A tryptophan, with the largest ring system of any amino acid, sits in a loop near the C-terminus of our target, a CENP-V/GFA domain-containing protein from Rhodobacterales.

The target's sequence is: MSDMIQGRCHCGMVTFEVSRPEFAVRCNCSICRRYAATWAHCPPNEGRILTGEDHVTSYSWGDHLIDFHACKTCGCVTHWGPGSAADQDRFAVNLNMADPAALHGLRIRRFDGAESWEFLD

The binder is a 121-residue nanobody, which starts as: ELQLVESGGGLVQAGGSLTVSCAASGFTFSNPPSGWSRQAPGKERELVAGIHSDGRTNYADTVKGRFTISRDNAKNTLYLQMNSLKPEDTAMYYCARMLGESLGWEFAAYWGQGTQVTVSG

In silico complex, binder last:
Amino acid sequence: MSDMIQGRCHCGMVTFEVSRPEFAVRCNCSICRRYAATWAHCPPNEGRILTGEDHVTSYSWGDHLIDFHACKTCGCVTHWGPGSAADQDRFAVNLNMADPAALHGLRIRRFDGAESWEFLD
Amino acid sequence: ELQLVESGGGLVQAGGSLTVSCAASGFTFSNPPSGWSRQAPGKERELVAGIHSDGRTNYADTVKGRFTISRDNAKNTLYLQMNSLKPEDTAMYYCARMLGESLGWEFAAYWGQGTQVTVSG
Repeated sequence: MSDMIQGRCHCGMVTFEVSRPEFAVRCNCSICRRYAATWAHCPPNEGRILTGEDHVTSYSWGDHLIDFHACKTCGCVTHWGPGSAADQDRFAVNLNMADPAALHGLRIRRFDGAESWEFLD
Repeated sequence: ELQLVESGGGLVQAGGSLTVSCAASGFTFSNPPSGWSRQAPGKERELVAGIHSDGRTNYADTVKGRFTISRDNAKNTLYLQMNSLKPEDTAMYYCARMLGESLGWEFAAYWGQGTQVTVSG
């Protein structure tokens, strides 16, 4: 039985569930460090946005392959998904939206997206 | 539809040089960051070289000083010039485009089918 992690934005309007990943990622690139996000990449069949997909404001830059979504009410960045130019359906959720107890024992890896494109640990 | 097609691989003697290229359709290499990875038999895929949208480059320690990544935005083509090749450089070489700045190269949005480089000697 898969171990599911549930998350919600602060006000509760946007919610998700995902299978517990092998590890989560903290990237230091320009946008990720500003969001302070902890990303779990979701295989298409192992996670979903449960409520509030239409209650987000979205931000994209550059080539518009990725949209970052934040709750319109409380501003939490809950997930990213395919942008207007995307050619795939990958998405990720921000595990900072989950209760800390749900993340107990989860490996969190730092990724150097700003310069080397390598995991630092 | 976005496609990446690698070419230019082949057999080369140790100490020799080879340039591989990656043609893109449906997007440009100038944004998001793009790069080259390789996978030798029985080993995990590793990042070899990357190029950022502002032109900054990065290289794996094992290839620094020998390999040079470049791009030609007018031709929408990414290149890897490989000099002083060693048998240890034998691998399938893949061009890659990152999904966005927040992702590691192993989570890049798009990979080509690869081009084989074999270094004899």

Every structure and outcome here comes from computation, and none from experiment. Numbering runs sequentially along each chain, without an antibody scheme. Each round alters the parent, meaning the best design so far. The starting nanobody has no reliably modelled position on the target.

## Round 1: position 107

Would we regret ordering F to G at position 107, in CDR3? Not really: predicted binding is about unchanged, and the parent stays. An entire aromatic side chain disappears, but neither design docks convincingly, so we cannot tell what it might touch.

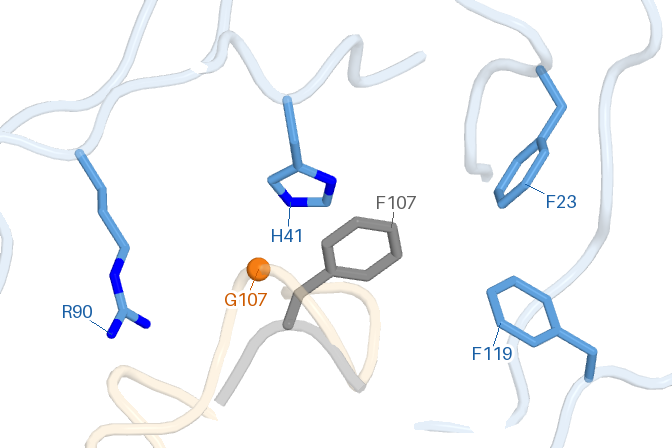
F to G at position 107, with the old side chain in gray, the new residue in orange and target residues F23, H41, R90 and F119 in blue. Here and below, any dashes link polar atoms that lie close in one sampled model; some don't hold up in repeat predictions, and the text doesn't count them.

## Round 2: positions 97, 100 and 101

What should we expect from R to K at position 97, G to R at position 100 and E to D at position 101, all in CDR3? Probably weaker binding, by prediction, so we keep the parent. Two substitutions preserve charge, while the middle one adds a long, positive side chain. Without a trustworthy pose, we can blame no particular contact.

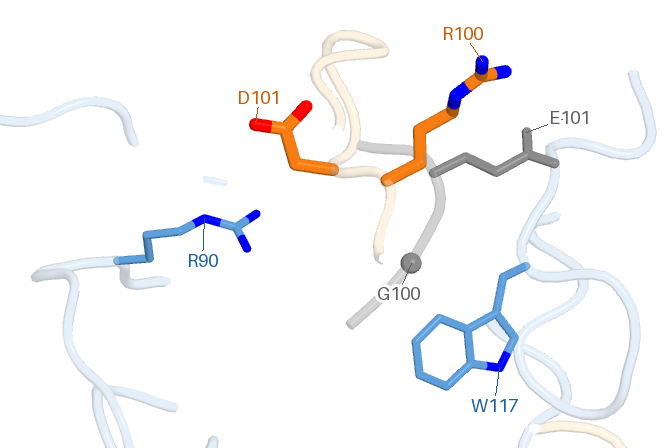
E to D at position 101 and G to R at position 100 near target R90 and W117, with the old binder laid onto the new pose.

## Round 3: position 52

Does H to S at position 52, in CDR2, leave the nanobody binding the target better or worse than the parent? Worse, by prediction, and the histidine stays. Serine can still form hydrogen bonds but lacks the ring and its reach. Both placements are too uncertain to show whether that matters.

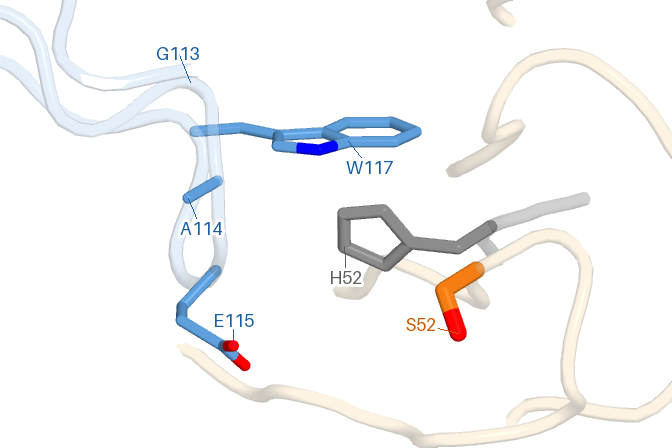
H to S at position 52, beside target G113, A114, E115 and W117.

## Round 4: position 103

Suppose we introduce L to D at position 103, in CDR3: is binding predicted to drop? Yes, and we keep the leucine. A carboxylate is much harder to bury than a hydrocarbon, though with neither design securely placed, that explanation is a guess.

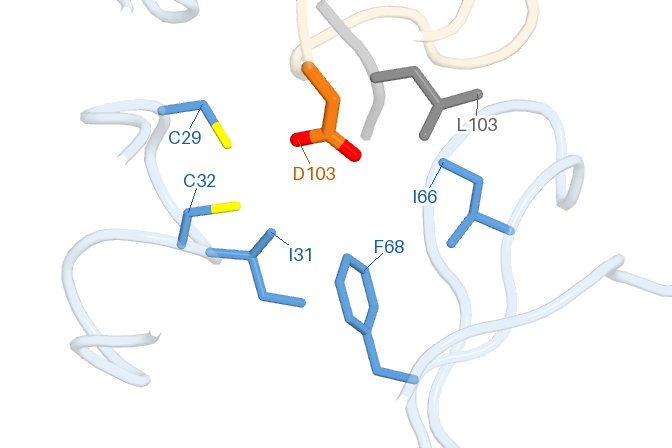
L to D at position 103 near target C29, I31, C32, I66 and F68, with the old binder laid onto the new pose.

## Round 5: positions 31, 50 and 51

If we order N to D at position 31 in CDR1, with G to V at position 50 and I to W at position 51 in CDR2, do we get better or worse binding? Worse is the prediction, so none is kept. CDR1 gains negative charge and CDR2 gains bulk, but there are no dependable contacts to explain the loss.

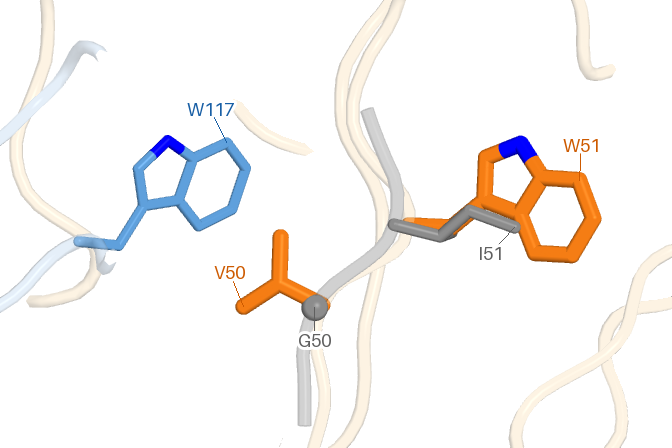
G to V at position 50 and I to W at position 51, with target W117.

## Round 6: position 107

Might F to L at position 107 be expected to bind more poorly? No, predicted binding is similar, and the parent stands. Leucine keeps this CDR3 position hydrophobic without a ring. Like glycine, it makes little difference to a binder that remains unplaced.

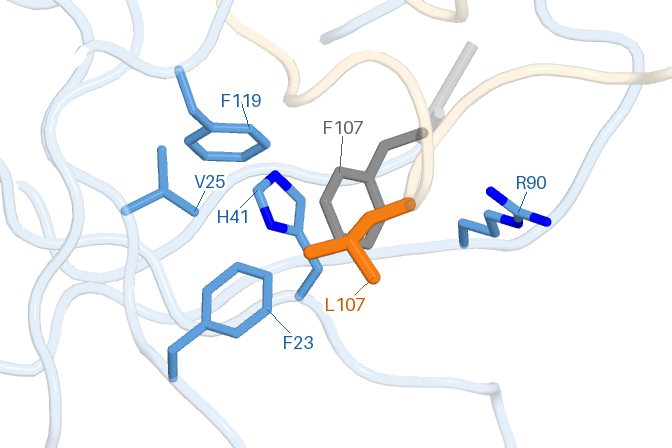
F to L at position 107, with target F23, V25, H41, R90 and F119.

## Round 7: position 52

Is H to G at position 52 an order we would regret? Probably, since computed binding gets worse, and we set it aside. Glycine removes the side chain and can loosen the CDR2 backbone. Neither model is firm enough to separate those effects.

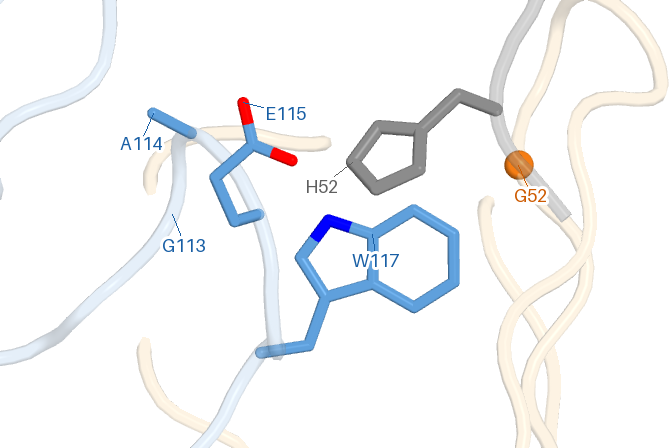
H to G at position 52, with target G113, A114, E115 and W117.

## Round 8: position 56

What is the expected result of R to Y at position 56, in CDR2? Predicted binding diminishes, so arginine remains. A flexible, positive side chain becomes a neutral ring, but no target partner can be assigned to either.

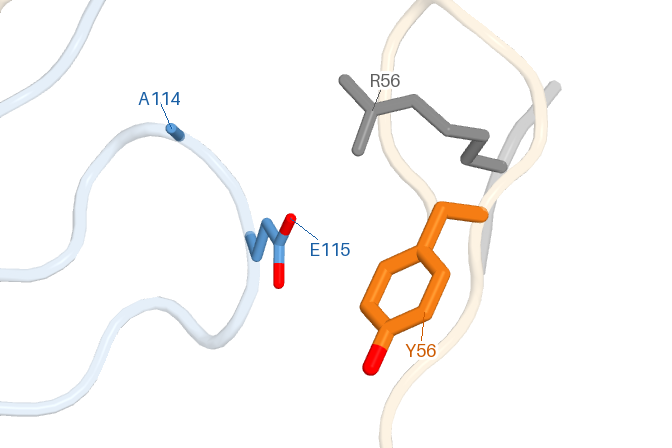
R to Y at position 56, beside target A114 and E115.

## Round 9: position 52

Which way does H to Y at position 52 move binding? Downward, in the prediction, and the parent stays. In these models, histidine now outperforms two smaller residues and a larger aromatic one. Its particular shape or polarity may matter, though the uncertain docking cannot confirm it.

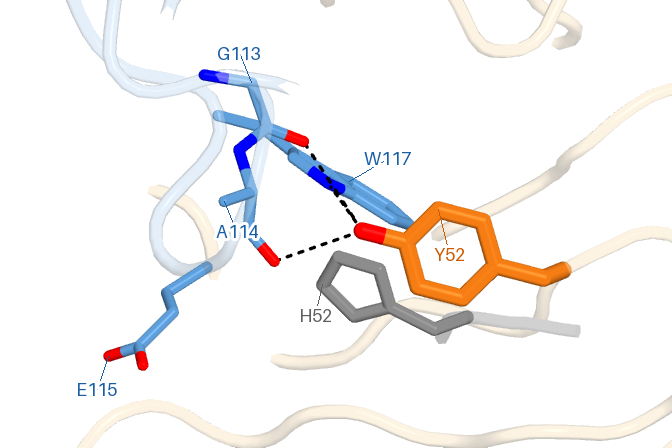
H to Y at position 52, near target G113, A114, E115 and W117.

## Round 10: position 56

Assume R to A at position 56: does predicted binding fall? Yes, it is predicted to fall, and we again keep arginine. Alanine and tyrosine both remove a positive charge, which suggests a shared cause, although we still lack a credible interface to check.

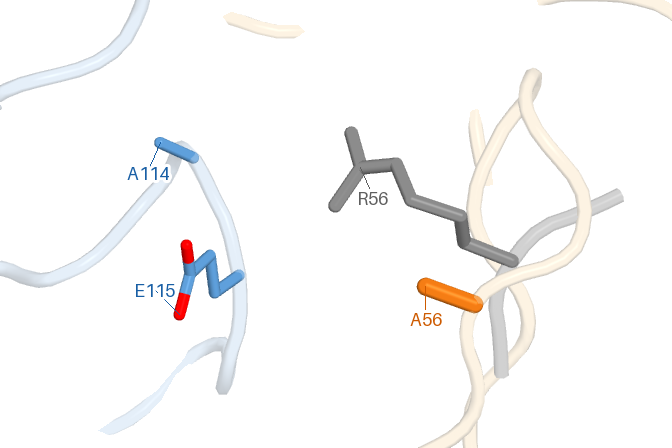
R to A at position 56, with target A114 and E115.

## Round 11: positions 32, 50 and 101

Say we are considering P to L at position 32, G to M at position 50 and E to N at position 101: is the variant better or worse? It is predicted to bind worse and is dropped. CDR1 loses a backbone constraint, CDR2 gains bulk and CDR3 loses a charge. With no settled pose, the cause stays open.

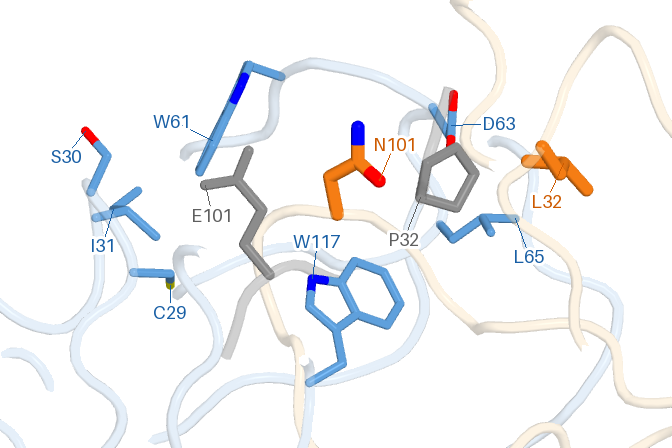
E to N at position 101 and P to L at position 32, with target residues including C29, I31, W61, D63 and W117.

## Round 12: position 58

Should we expect poorer binding from N to L at position 58, in CDR2? No, it is predicted to bind far better, and it becomes the parent.

With asparagine here, the binder has no convincing placement. Now it has one, with its L58 resting against target S116 and W117, the loop tryptophan. An amide gives up favorable interactions with water when buried, whereas leucine readily lies against an indole ring. That match plausibly anchors CDR2, and because the substitution comes alone, it earns the credit.

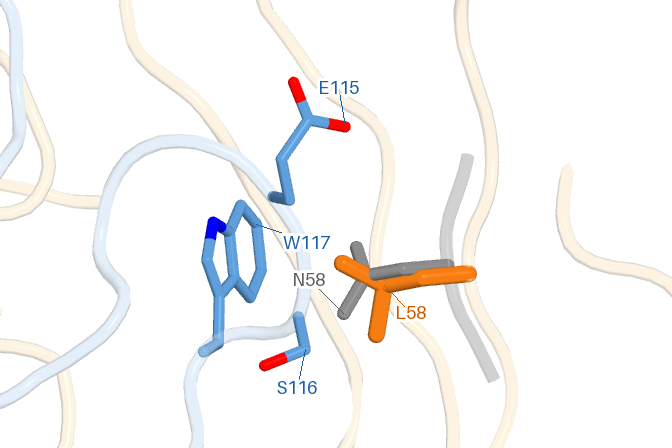
N to L at position 58, beside target E115, S116 and W117.

## Round 13: position 105

Would we be sorry to order W to Y at position 105, in CDR3? Probably: modelled binding worsens, so the L58 parent stays.

The binder's tryptophan has no consistent contact with the target. Tyrosine lies against target V25, H41, F111 and F119 and forms a hydrogen bond with H41. These gains do not explain the decline, and they warn us against judging a design by the contacts of one residue.

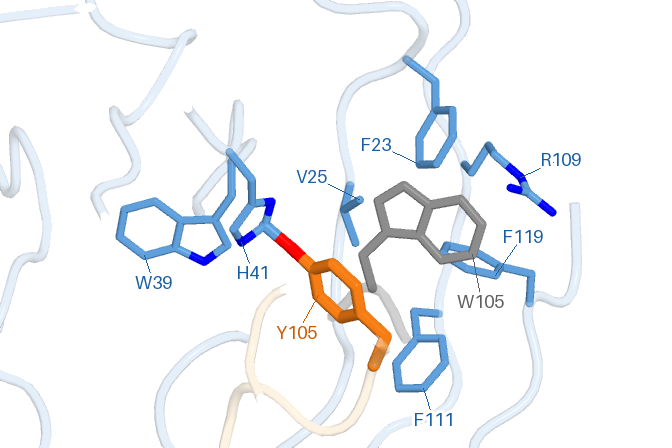
W to Y at position 105, with target residues including V25, H41, F111 and F119.

## Round 14: position 58

What outcome do we expect from L to H at position 58? Predicted binding is about unchanged, and leucine is carried forward.

Histidine covers the same target residues, S116 and W117, and adds hydrogen bonds to the backbone of target E115 and S116. Elsewhere, binder F27 meets target L65, binder F29 meets target G62, and the backbone of binder T28 hydrogen-bonds to target D63, all without a net advantage. Since histidine does about as well as leucine, the position may need a surface that fits against the tryptophan more than it needs pure hydrophobicity.

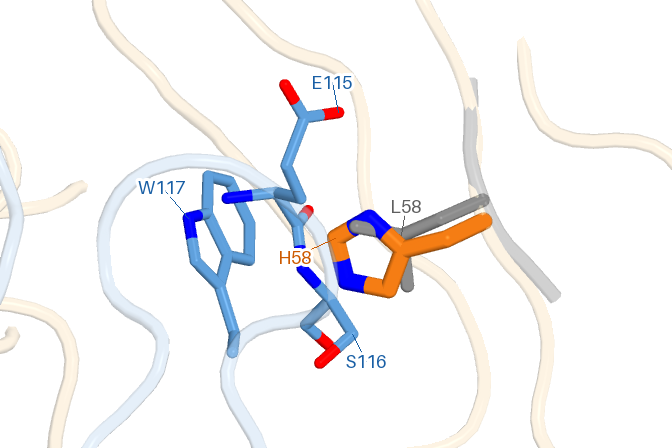
L to H at position 58, with target E115, S116 and W117.

## Round 15: position 34

With S to I at position 34, in CDR1, does the nanobody hold the target more or less tightly than the parent does? Less tightly, as computed, so serine stays.

Serine only grazes target W117, and the larger isoleucine does no more. Binder R97 gains contact with target L65, which does not account for a loss. Perhaps the branched side chain crowds the nanobody's own loops.

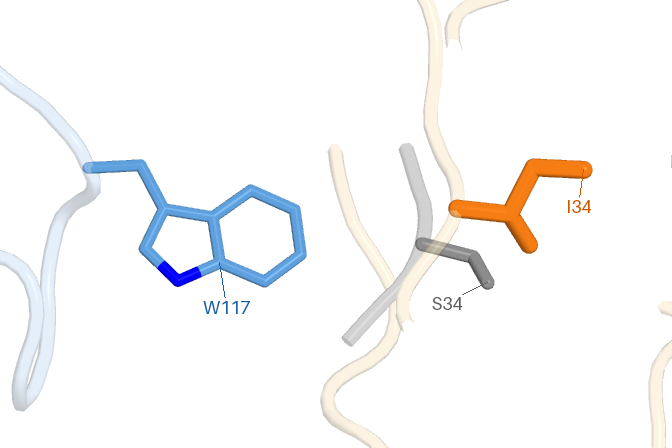
S to I at position 34, near target W117.

## Round 16: positions 100, 102 and 104

Suppose CDR3 takes G to F at position 100, S to G at position 102 and G to P at position 104: is binding predicted to drop? No, it is predicted to rise greatly, and all three join L58 in the new parent.

Binder G100 has no stable partner, but F100 nestles among target C29, I31, C32, I66, F68 and W80, a hydrophobic patch well suited to a phenyl ring. Binder G104 merely brushes target C27 and F111, whereas P104 sits against the rings of target F111 and F119 and may also stiffen the loop. Position 102 touches the target only lightly, before and after.

The neighbors adjust too. Binder L103 gains contact with target H41 and binder A108 with target R90, while binder A109 loses its backbone hydrogen bond to that arginine. It is tempting to credit the phenylalanine, but no variant isolates it, so the gain belongs to the set.

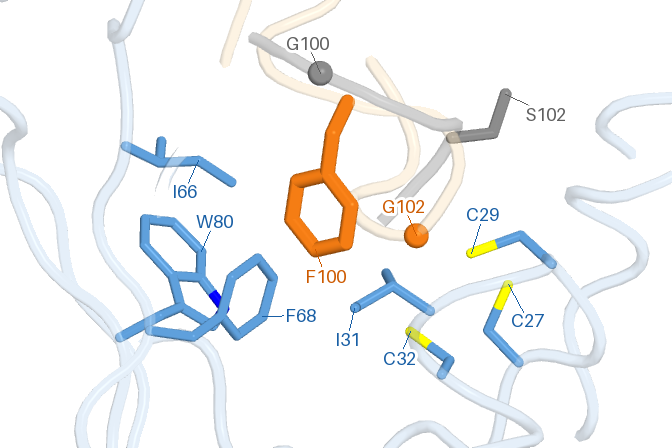
G to F at position 100 and S to G at position 102, with target C27, C29, I31, C32, I66, F68 and W80.

## Round 17: position 102

Before ordering G to H at position 102, would you call it better or worse than the parent? It is predicted to bind far worse, and glycine stays.

Glycine skims target C27, C29, C32, H41 and F111. Histidine presses against target C27 and C29, but binder W105 loses the contact it has in this parent with target W117, and binder A108 parts from target R90. There seems to be little room here, so a ring probably displaces other parts of CDR3.

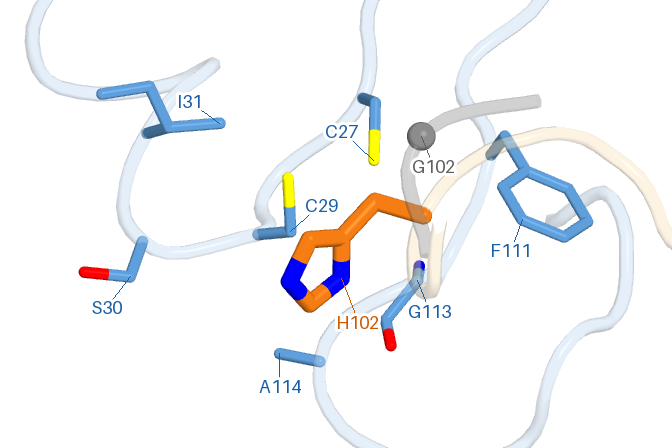
G to H at position 102, with target residues including C27, C29, F111 and G113.

## Round 18: positions 34, 97 and 104

Might S to F at position 34 in CDR1, with R to H at position 97 and P to L at position 104 in CDR3, bind more poorly? Yes, poorer binding is expected, and the parent is retained.

Binder F34, like serine, hardly reaches target W117. Binder H97 still lies against target L65 but lacks arginine's salt bridge to target D63. Binder L104 keeps proline's partners and adds target V25 and H41.

Elsewhere, binder F27 gains contact with target L65, and binder T28 hydrogen-bonds to target D63. However, binder L103, W105 and F107 lose their contacts with target H41, W117 and F23, respectively. The missing salt bridge or disturbed CDR3 packing could be responsible, but we cannot single out one substitution.

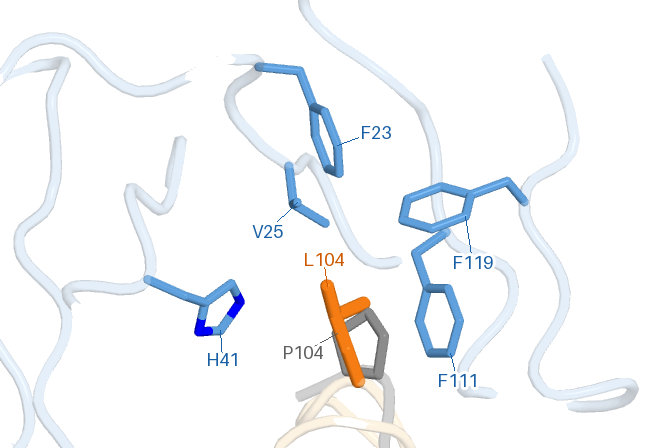
P to L at position 104, with target F23, V25, H41, F111 and F119.

## What does this target want?

The best design combines N to L at position 58, G to F at position 100, S to G at position 102 and G to P at position 104. It is predicted to bind far better than the start, with a confidently modelled interface.

Its sequence is: ELQLVESGGGLVQAGGSLTVSCAASGFTFSNPPSGWSRQAPGKERELVAGIHSDGRTLYADTVKGRFTISRDNAKNTLYLQMNSLKPEDTAMYYCARMLFEGLPWEFAAYWGQGTQVTVSG

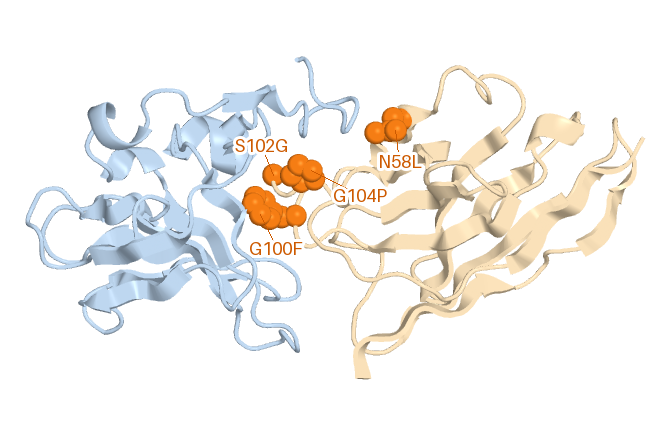
The whole final complex, with the target in pale blue, the binder in pale orange and the side chains that differ from the start as orange spheres.

The predictions favor a binder that surrounds target W117. Leucine at binder position 58 is the clearest single gain, and histidine serves about equally where tried. Binder P33, L47, H52, M98 and W105 complete the enclosure.

In CDR3, they favor an aromatic residue at 100 for the hydrophobic patch around target F68 and W80, a tiny residue at 102, and proline at 104 against target F111 and F119, though these are supported as a combination. Hydrophobic binder L99, L103 and F107 extend that surface. The tolerance of position 107 is seen only before a reliable pose exists, so it may not carry over.

They also favor keeping the polar partners. In the final model, binder H52 hydrogen-bonds to target W117 and the backbone of E115, binder R56 forms a salt bridge with target E115, and binder R97 forms one with target D63. In hindsight, those contacts may explain the early losses at 52 and 56.

The predictions argue against replacing binder H52 or R56, against aspartate at 103 or tyrosine at 105, and against added bulk at 34. Above all, they favor keeping position 102 small.